Designing a minibinder for a MarR family regulator

The surface this binder covers is a stretch of helices rich in leucine, isoleucine and phenylalanine, with a charged loop along one edge. It belongs to a MarR family winged helix-turn-helix transcriptional regulator from Paenibacillus ehimensis. The binder has 65 residues and meets it with two helices and their connecting loop.

Target sequence: MQGGRGDANPLGRLILEIRRLERNPRHYGGVGPLTPTEIHTIDAIGREDGILMSELAARLGITKGAATQIIGRLEAKALVRRTPHPGDSRSVIVSLAEQGKAAHKAHEELHRSFYNQLRAELGAEGISTFEEGIEKFIAFLKK

Starting binder: SREKDLIVALGLLRVLVHYYNIYAQNGVSRESTRRLARAMYEFLKEINPEVAEEFRNRARPYFEQ

Every structure and outcome here is a computed prediction, untested by experiment. Mutations are always in the binder, and each design is built from and compared with the parent, meaning the best design so far.

Q: Does changing H to Y at position 18, V to N at 28 and R to Y at 35 improve binding?

A: No, predicted binding is about the same, so the parent stays. On the first helix, Y18 keeps the contact with target F114, reaches I15 and adds hydrogen bonds to H111 and the L110 backbone. However, Y35 on the second helix loses arginine's hydrogen bond to the target L21 backbone, and loop residue N28 only grazes target N24. Gains and losses may cancel.

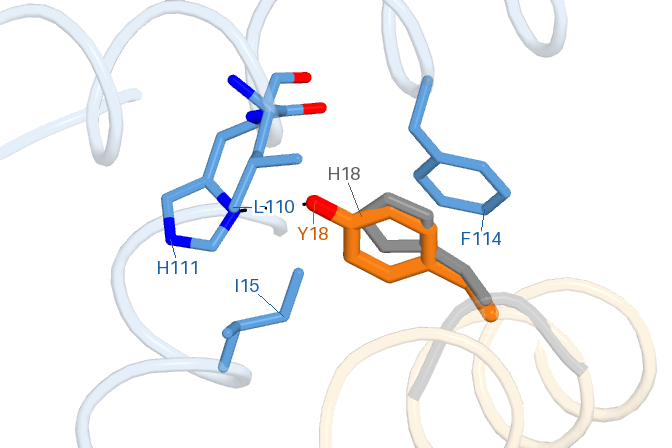
H to Y at position 18, with the old side chain gray, the new one orange and target I15, L110, H111 and F114 blue. Dashes in these pictures mark polar contacts in a single prediction; the description keeps to bonds found in a majority of the models.

Q: How would you describe the impact of R to V at position 14, Y to F at 23 and T to V at 33?

A: Positive, by prediction, and this becomes the parent. V14 gives up a salt bridge to target E121 and contact with F114, resting instead against Q117, L118 and E121. F23 keeps target R19 but leaves R26, while position 33 has no steady contact either way. The binder shifts, bringing its V15 onto target L118 and its H18 into a hydrogen bond with S113. The shorter side chain at 14 may allow this fit, though no mutation is tested alone.

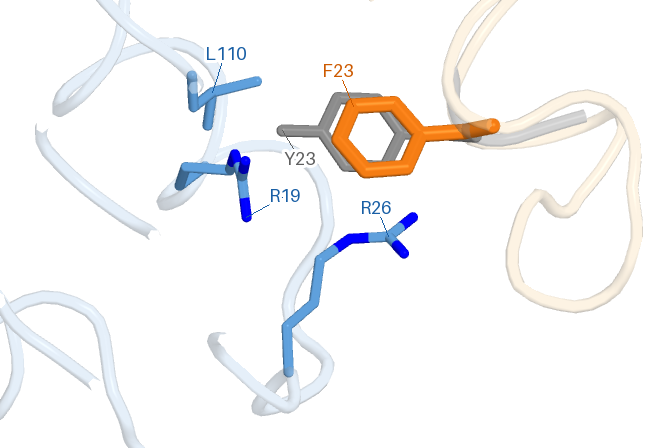
Y to F at position 23 near target R19, R26 and L110, with the old binder laid onto the new pose.

Q: What is the effect of V to R at position 14, H to F at 18 and V to G at 28?

A: Unfavourable: predicted binding suffers. R14 recovers its salt bridge to target E121, but binder V15 comes off L118. F18 lies against target I15, L110 and F114, with no polar atoms in its ring to bond to S113, and G28 loses a faint contact with R26. The restored charge pair apparently cannot cover these losses.

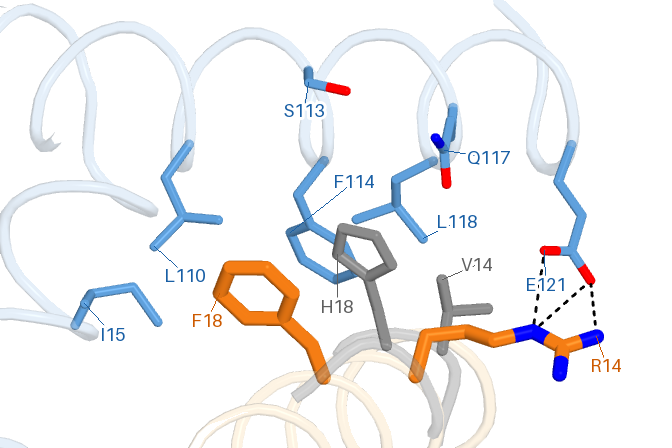
H to F at position 18 and V to R at 14, with target L110, S113, F114, L118 and E121.

Q: Do Y to V at position 19, L to V at 36 and M to L at 40 reduce affinity?

A: Yes, predicted affinity falls sharply, and no reliable bound structure emerges. In the parent, Y19 touches target I18 and F114 and hydrogen bonds to E22, L36 meets I18, and M40 meets F137. The replacements are hydrophobic but shorter, so they may fail to reach those partners.

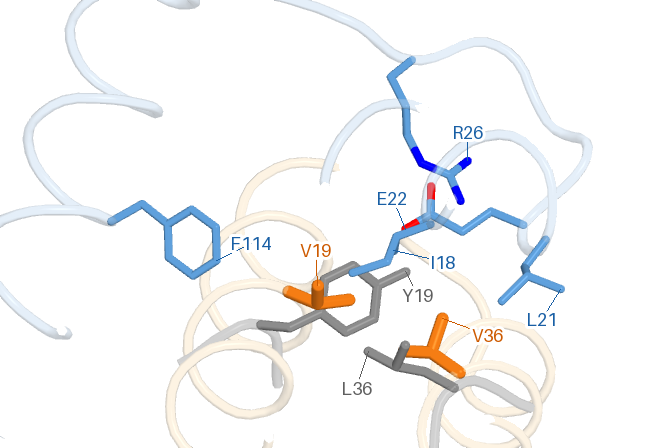
Y to V at position 19 and L to V at 36, with target I18, L21, E22 and F114.

Q: Is the variant with L to E at position 10, H to F at 18 and N to G at 26 an improvement?

A: No, it is a large predicted regression. E10 still touches target L122 but puts a negative charge near E121, where repulsion is likely. F18 again forfeits the bond to target S113, and binder V15 and A39 lose L118 and F137 respectively. Loop position 26 has no steady contact before or after.

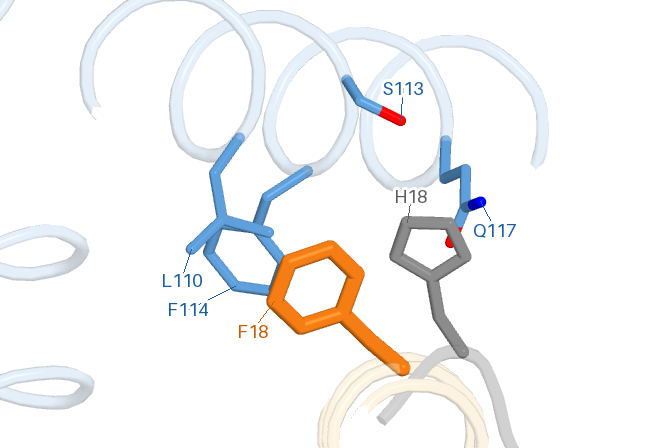
H to F at position 18, with target L110, S113, F114 and Q117.

Q: What impact do F to D at position 23, V to D at 28 and F to W at 43 have?

A: Positive, the prediction says, and all three pass into the new parent. D23 trades contact with target R19 for a salt bridge to R26, despite sitting near the acidic E22. D28 hydrogen bonds to the backbone of target R23. Acids plausibly suit this arginine-rich loop. On the second helix, W43 offers a broader ring to the same target residues as before, K136, F137 and F140, although binder E42 loses touch with F140.

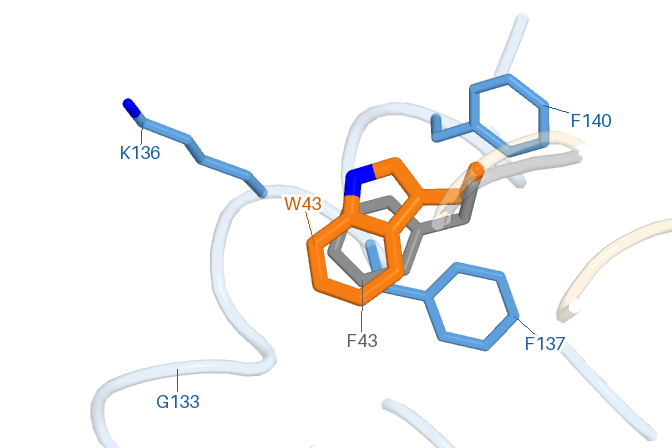
F to W at position 43, with target G133, K136, F137 and F140.

Q: How would you characterise I to V at position 7, A to G at 39 and E to Q at 46?

A: Very unfavourable for predicted binding. V7 retains target G126 and T129, but G39 only brushes F137, where alanine sat firmly, and Q46 has a weaker hold on F140. Binder V15 also loses target F130. The packing seems to thin out, and glycine may destabilise the second helix too.

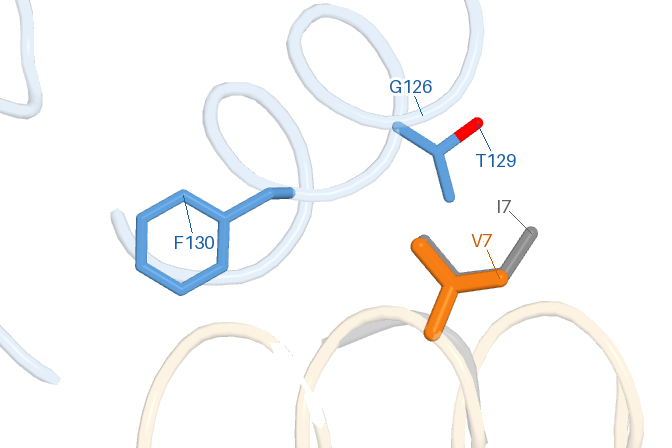
I to V at position 7, with target G126, T129 and F130.

Q: Is affinity reduced by H to F at position 18, N to G at 26 and W to F at 43?

A: Yes, the modelled reduction is large. F18 touches target S113 without bonding to it, G26 stays peripheral, and F43 keeps tryptophan's partners. The binder shifts, parting its V15 from target L118 and breaking the bond between its Y19 and target E22. F18 has now repeatedly accompanied a decline, always alongside other mutations.

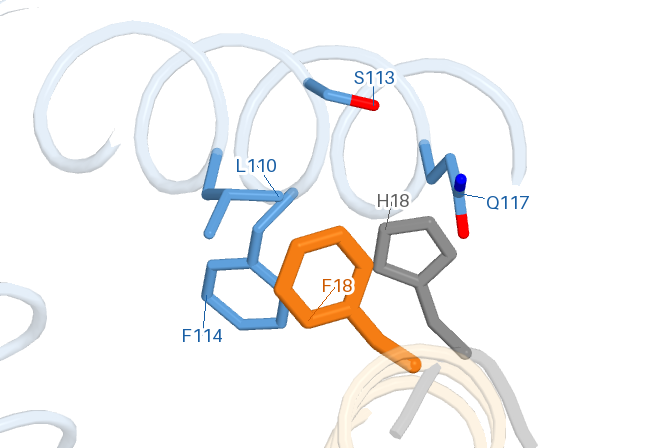
H to F at position 18 beside target L110, S113, F114 and Q117.

Q: Do V to F at position 15, L to Q at 36 and W to K at 43 make a better binder?

A: No, predicted binding is far worse, with no dependable placement on the target. The parent's V15 nestles among target F114, L118 and F130, where a ring may not fit. Q36 and K43 put polar groups where leucine covered target I18 and L21 and tryptophan covered F137 and F140.

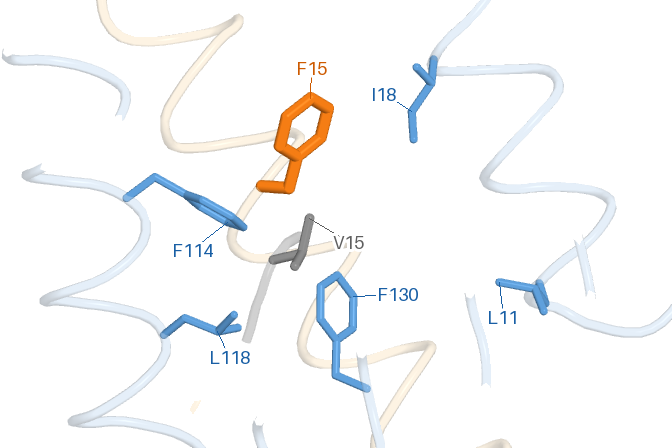
V to F at position 15, with target F114, L118 and F130.

Q: How would you describe the impact of K to E at position 4, D to G at 28 and W to F at 43?

A: Strongly negative, most likely. G28 loses the hydrogen bond to the target R23 backbone, while E4 still meets T129 and F43 still meets K136, F137 and F140. Binder E46 even gains a salt bridge to target K143. The lost bond and smaller ring may matter, but the contacts do not explain so large a predicted drop.

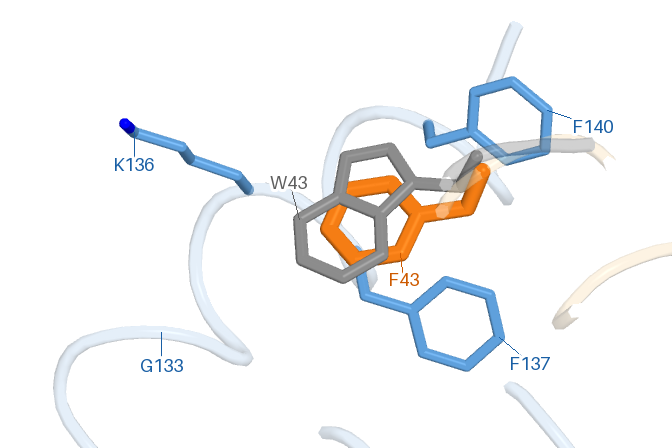
W to F at position 43, with target G133, K136, F137 and F140.

Q: What is the effect of L to V at position 12, L to D at 36 and E to N at 46?

A: Predicted binding suffers badly, and the bound arrangement is uncertain. The parent's L12 spans target F130 and F137, which valine may be too short to do, and N46 shortens the side chain facing F140. D36 would set a charge against target I18 and L21, probably at a high cost in lost hydration.

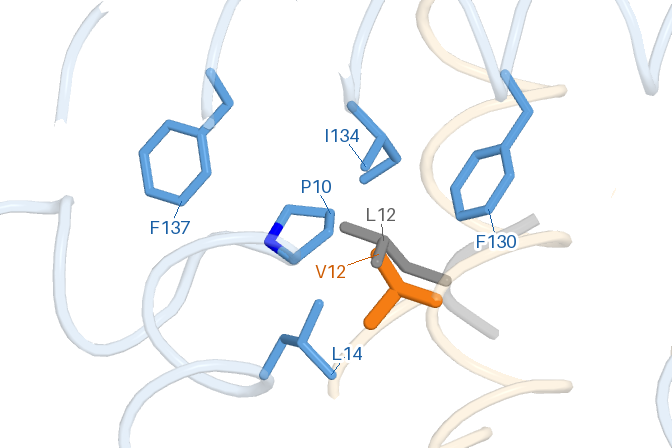
L to V at position 12, with target F130, I134 and F137.

Q: Do V to A at position 14, Y to L at 19 and D to E at 28 lower affinity?

A: Yes, predicted affinity is much lower. A14 touches target F114 in place of Q117, L118 and E121. L19 moves to target I15 and R19 and has no hydroxyl for E22. E28 keeps its charge yet loses the bond to the target R23 backbone, suggesting that length matters here. Despite some gains elsewhere, binder L10, L12 and V15 each lose a hydrophobic partner.

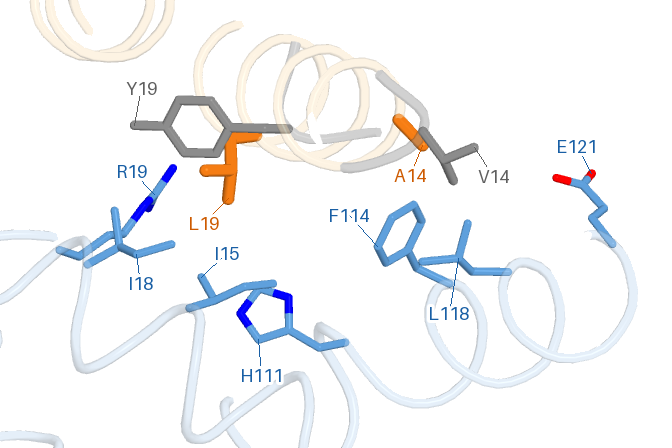
Y to L at position 19 and V to A at 14, with target I15, R19, F114, L118 and E121.

Q: Does the variant with I to L at position 7, V to F at 8 and V to I at 15 represent an improvement?

A: No, a large regression is predicted. L7 keeps target G126 and T129, and F8 extends beyond G133 to F130, I134 and F137. I15 holds target F114 and F130 but loses L118. The added bulk may prop the first helix out of its best position, even as it touches more of the target.

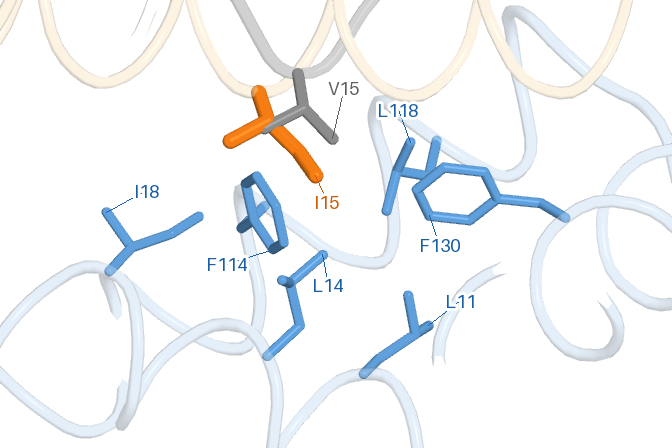
V to I at position 15, with target F114, L118 and F130.

Q: What impact do G to F at position 11, L to K at 12 and D to G at 28 have?

A: Very negative, by prediction, and no convincing complex forms. The parent's G11 lies just within reach of target L118, L122 and F130, so a ring could collide with them. K12 brings a charge to target F130 and F137, and G28 removes the side chain that bonded to the R23 backbone.

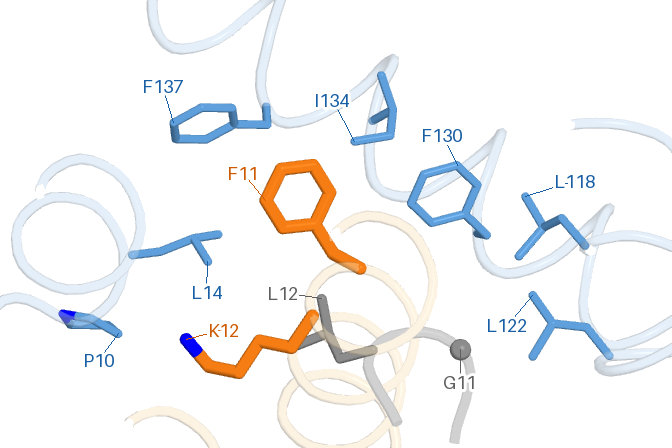
L to K at position 12 and G to F at 11, with target L118, L122, F130 and F137.

Q: How would you characterise Y to H at position 19, E to Y at 31 and L to M at 36?

A: Strongly unfavourable in the model, which cannot place the binder with confidence. H19 may fall short of target E22, Y31 cannot reproduce glutamate's salt bridge to R23, and flexible M36 may fit I18 and L21 less snugly than leucine. Without a trustworthy structure, these remain guesses.

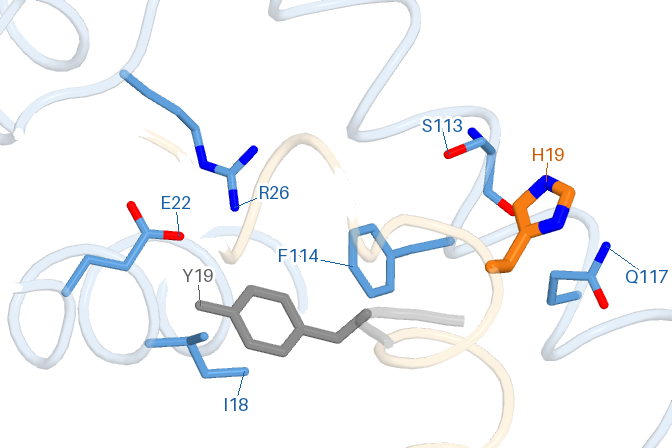
Y to H at position 19, laid onto the parent's pose, with target I18, E22 and F114.

Q: Is affinity reduced by I to E at position 7, M to F at 40 and E to Y at 46?

A: Yes, predicted affinity drops steeply and the binding mode is unresolved. E7 puts a charge where isoleucine lay against target G126 and T129. F40 and Y46 bring rigid rings to sites where flexible side chains met target F137 and F140, perhaps crowding them.

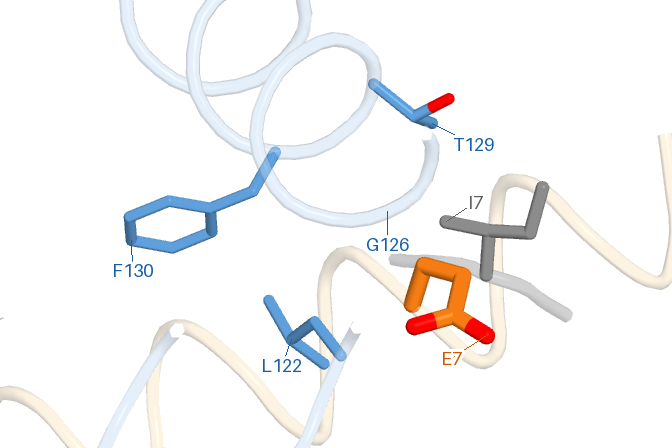
I to E at position 7, with target L122, G126, T129 and F130.

Q: Do H to S at position 18, Y to N at 19 and W to L at 43 improve binding?

A: No, predicted binding is much poorer, without a credible docked structure. All three remove rings that covered the target: H18 and Y19 at F114, and W43 at F137 and F140. Serine and asparagine can hydrogen bond, but may be too short to reach target S113 and E22.

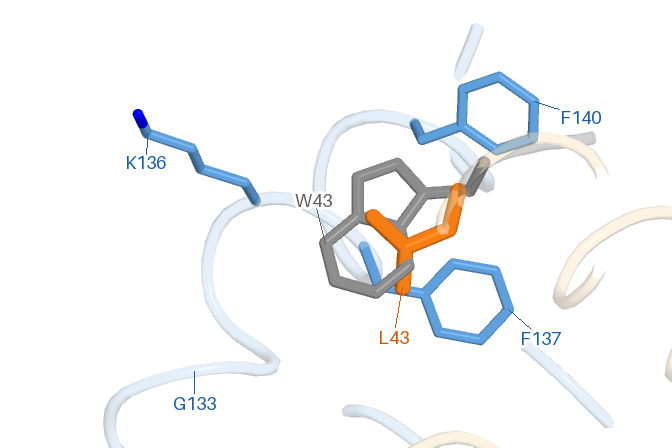
W to L at position 43, laid onto the parent's pose, with target K136, F137 and F140.

Q: How would you describe the impact of G to I at position 11, G to S at 27 and R to W at 35?

A: Severely negative, most likely, as the prediction finds no secure pose. Like phenylalanine, I11 may need space that target L118, L122 and F130 occupy. S27 could restrict the binder's loop near target N24, and W35 replaces the arginine that bonded to the L21 backbone.

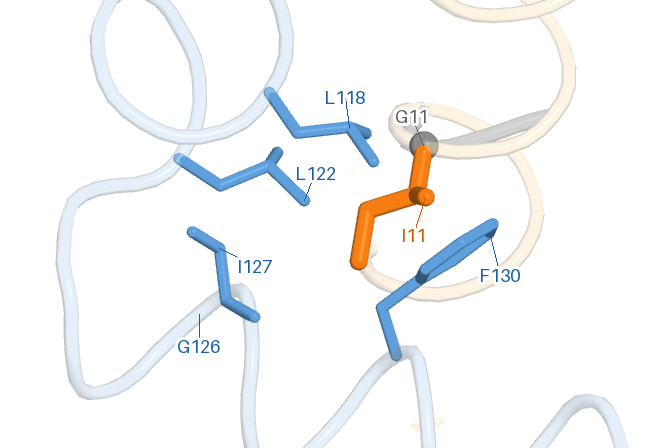
G to I at position 11, laid onto the parent's pose, with target L118, L122 and F130.

Q: What is the effect of I to A at position 7, I to M at 22 and E to R at 46?

A: Predicted binding suffers greatly. A7 retains target T129 but loses G126. M22 keeps target L110 and F114 and adds a backbone hydrogen bond to R26, while R46 still touches F140. Elsewhere, binder V15 leaves target L118 and H18 leaves S113, losses that seem to outweigh the new contacts.

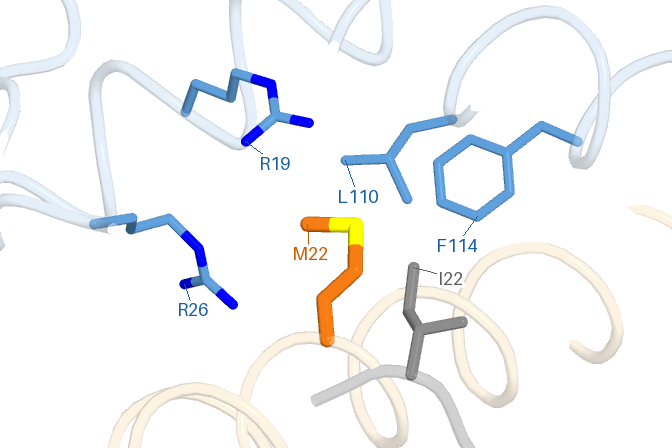
I to M at position 22, with target R26, L110 and F114.

The best design overall is therefore the one that introduced D23, D28 and W43, on top of the inherited V14 and V33. It is predicted to bind far better than the start, with a confidently modelled interface.

Final binder: SREKDLIVALGLLVVLVHYYNIDAQNGDSRESVRRLARAMYEWLKEINPEVAEEFRNRARPYFEQ

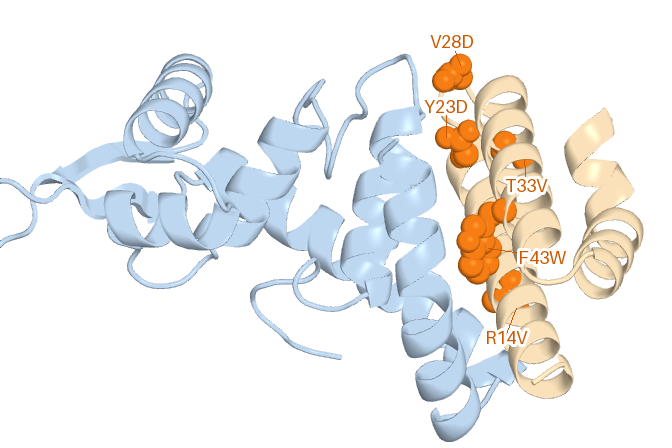
The final complex, with the target pale blue, the binder pale orange and the side chains that differ from the start as orange spheres.

So what does this target want? Because mutations came in groups, each preference is an inference. Along the binder's first helix, the predictions favor hydrophobic side chains of the right size: I7 against target G126 and T129, L10 against L122, L12 across F130 and F137, and compact V14 and V15 at L118, with glycine leaving room at 11. H18 and Y19 supply rings that both cover target F114 and hydrogen bond, to S113 and E22 respectively, while I22 covers L110.

On the second helix, they favor L36 at target I18 and L21, A39 and M40 at F137, and a broad aromatic, W43, over F137 and F140. At the target's charged loop, they favor D23 and E31 pairing with R26 and R23, and D28 and R35 bonding to the backbone at R23 and L21.

The predictions argue against extra bulk at binder positions 8, 11 and 15, charges at 7, 10, 12 and 36, phenylalanine at 18, and smaller side chains at 19 and 43. A useful warning sign is binder V15 slipping off target L118, which recurs in designs predicted to bind worse, even when they gain contacts elsewhere.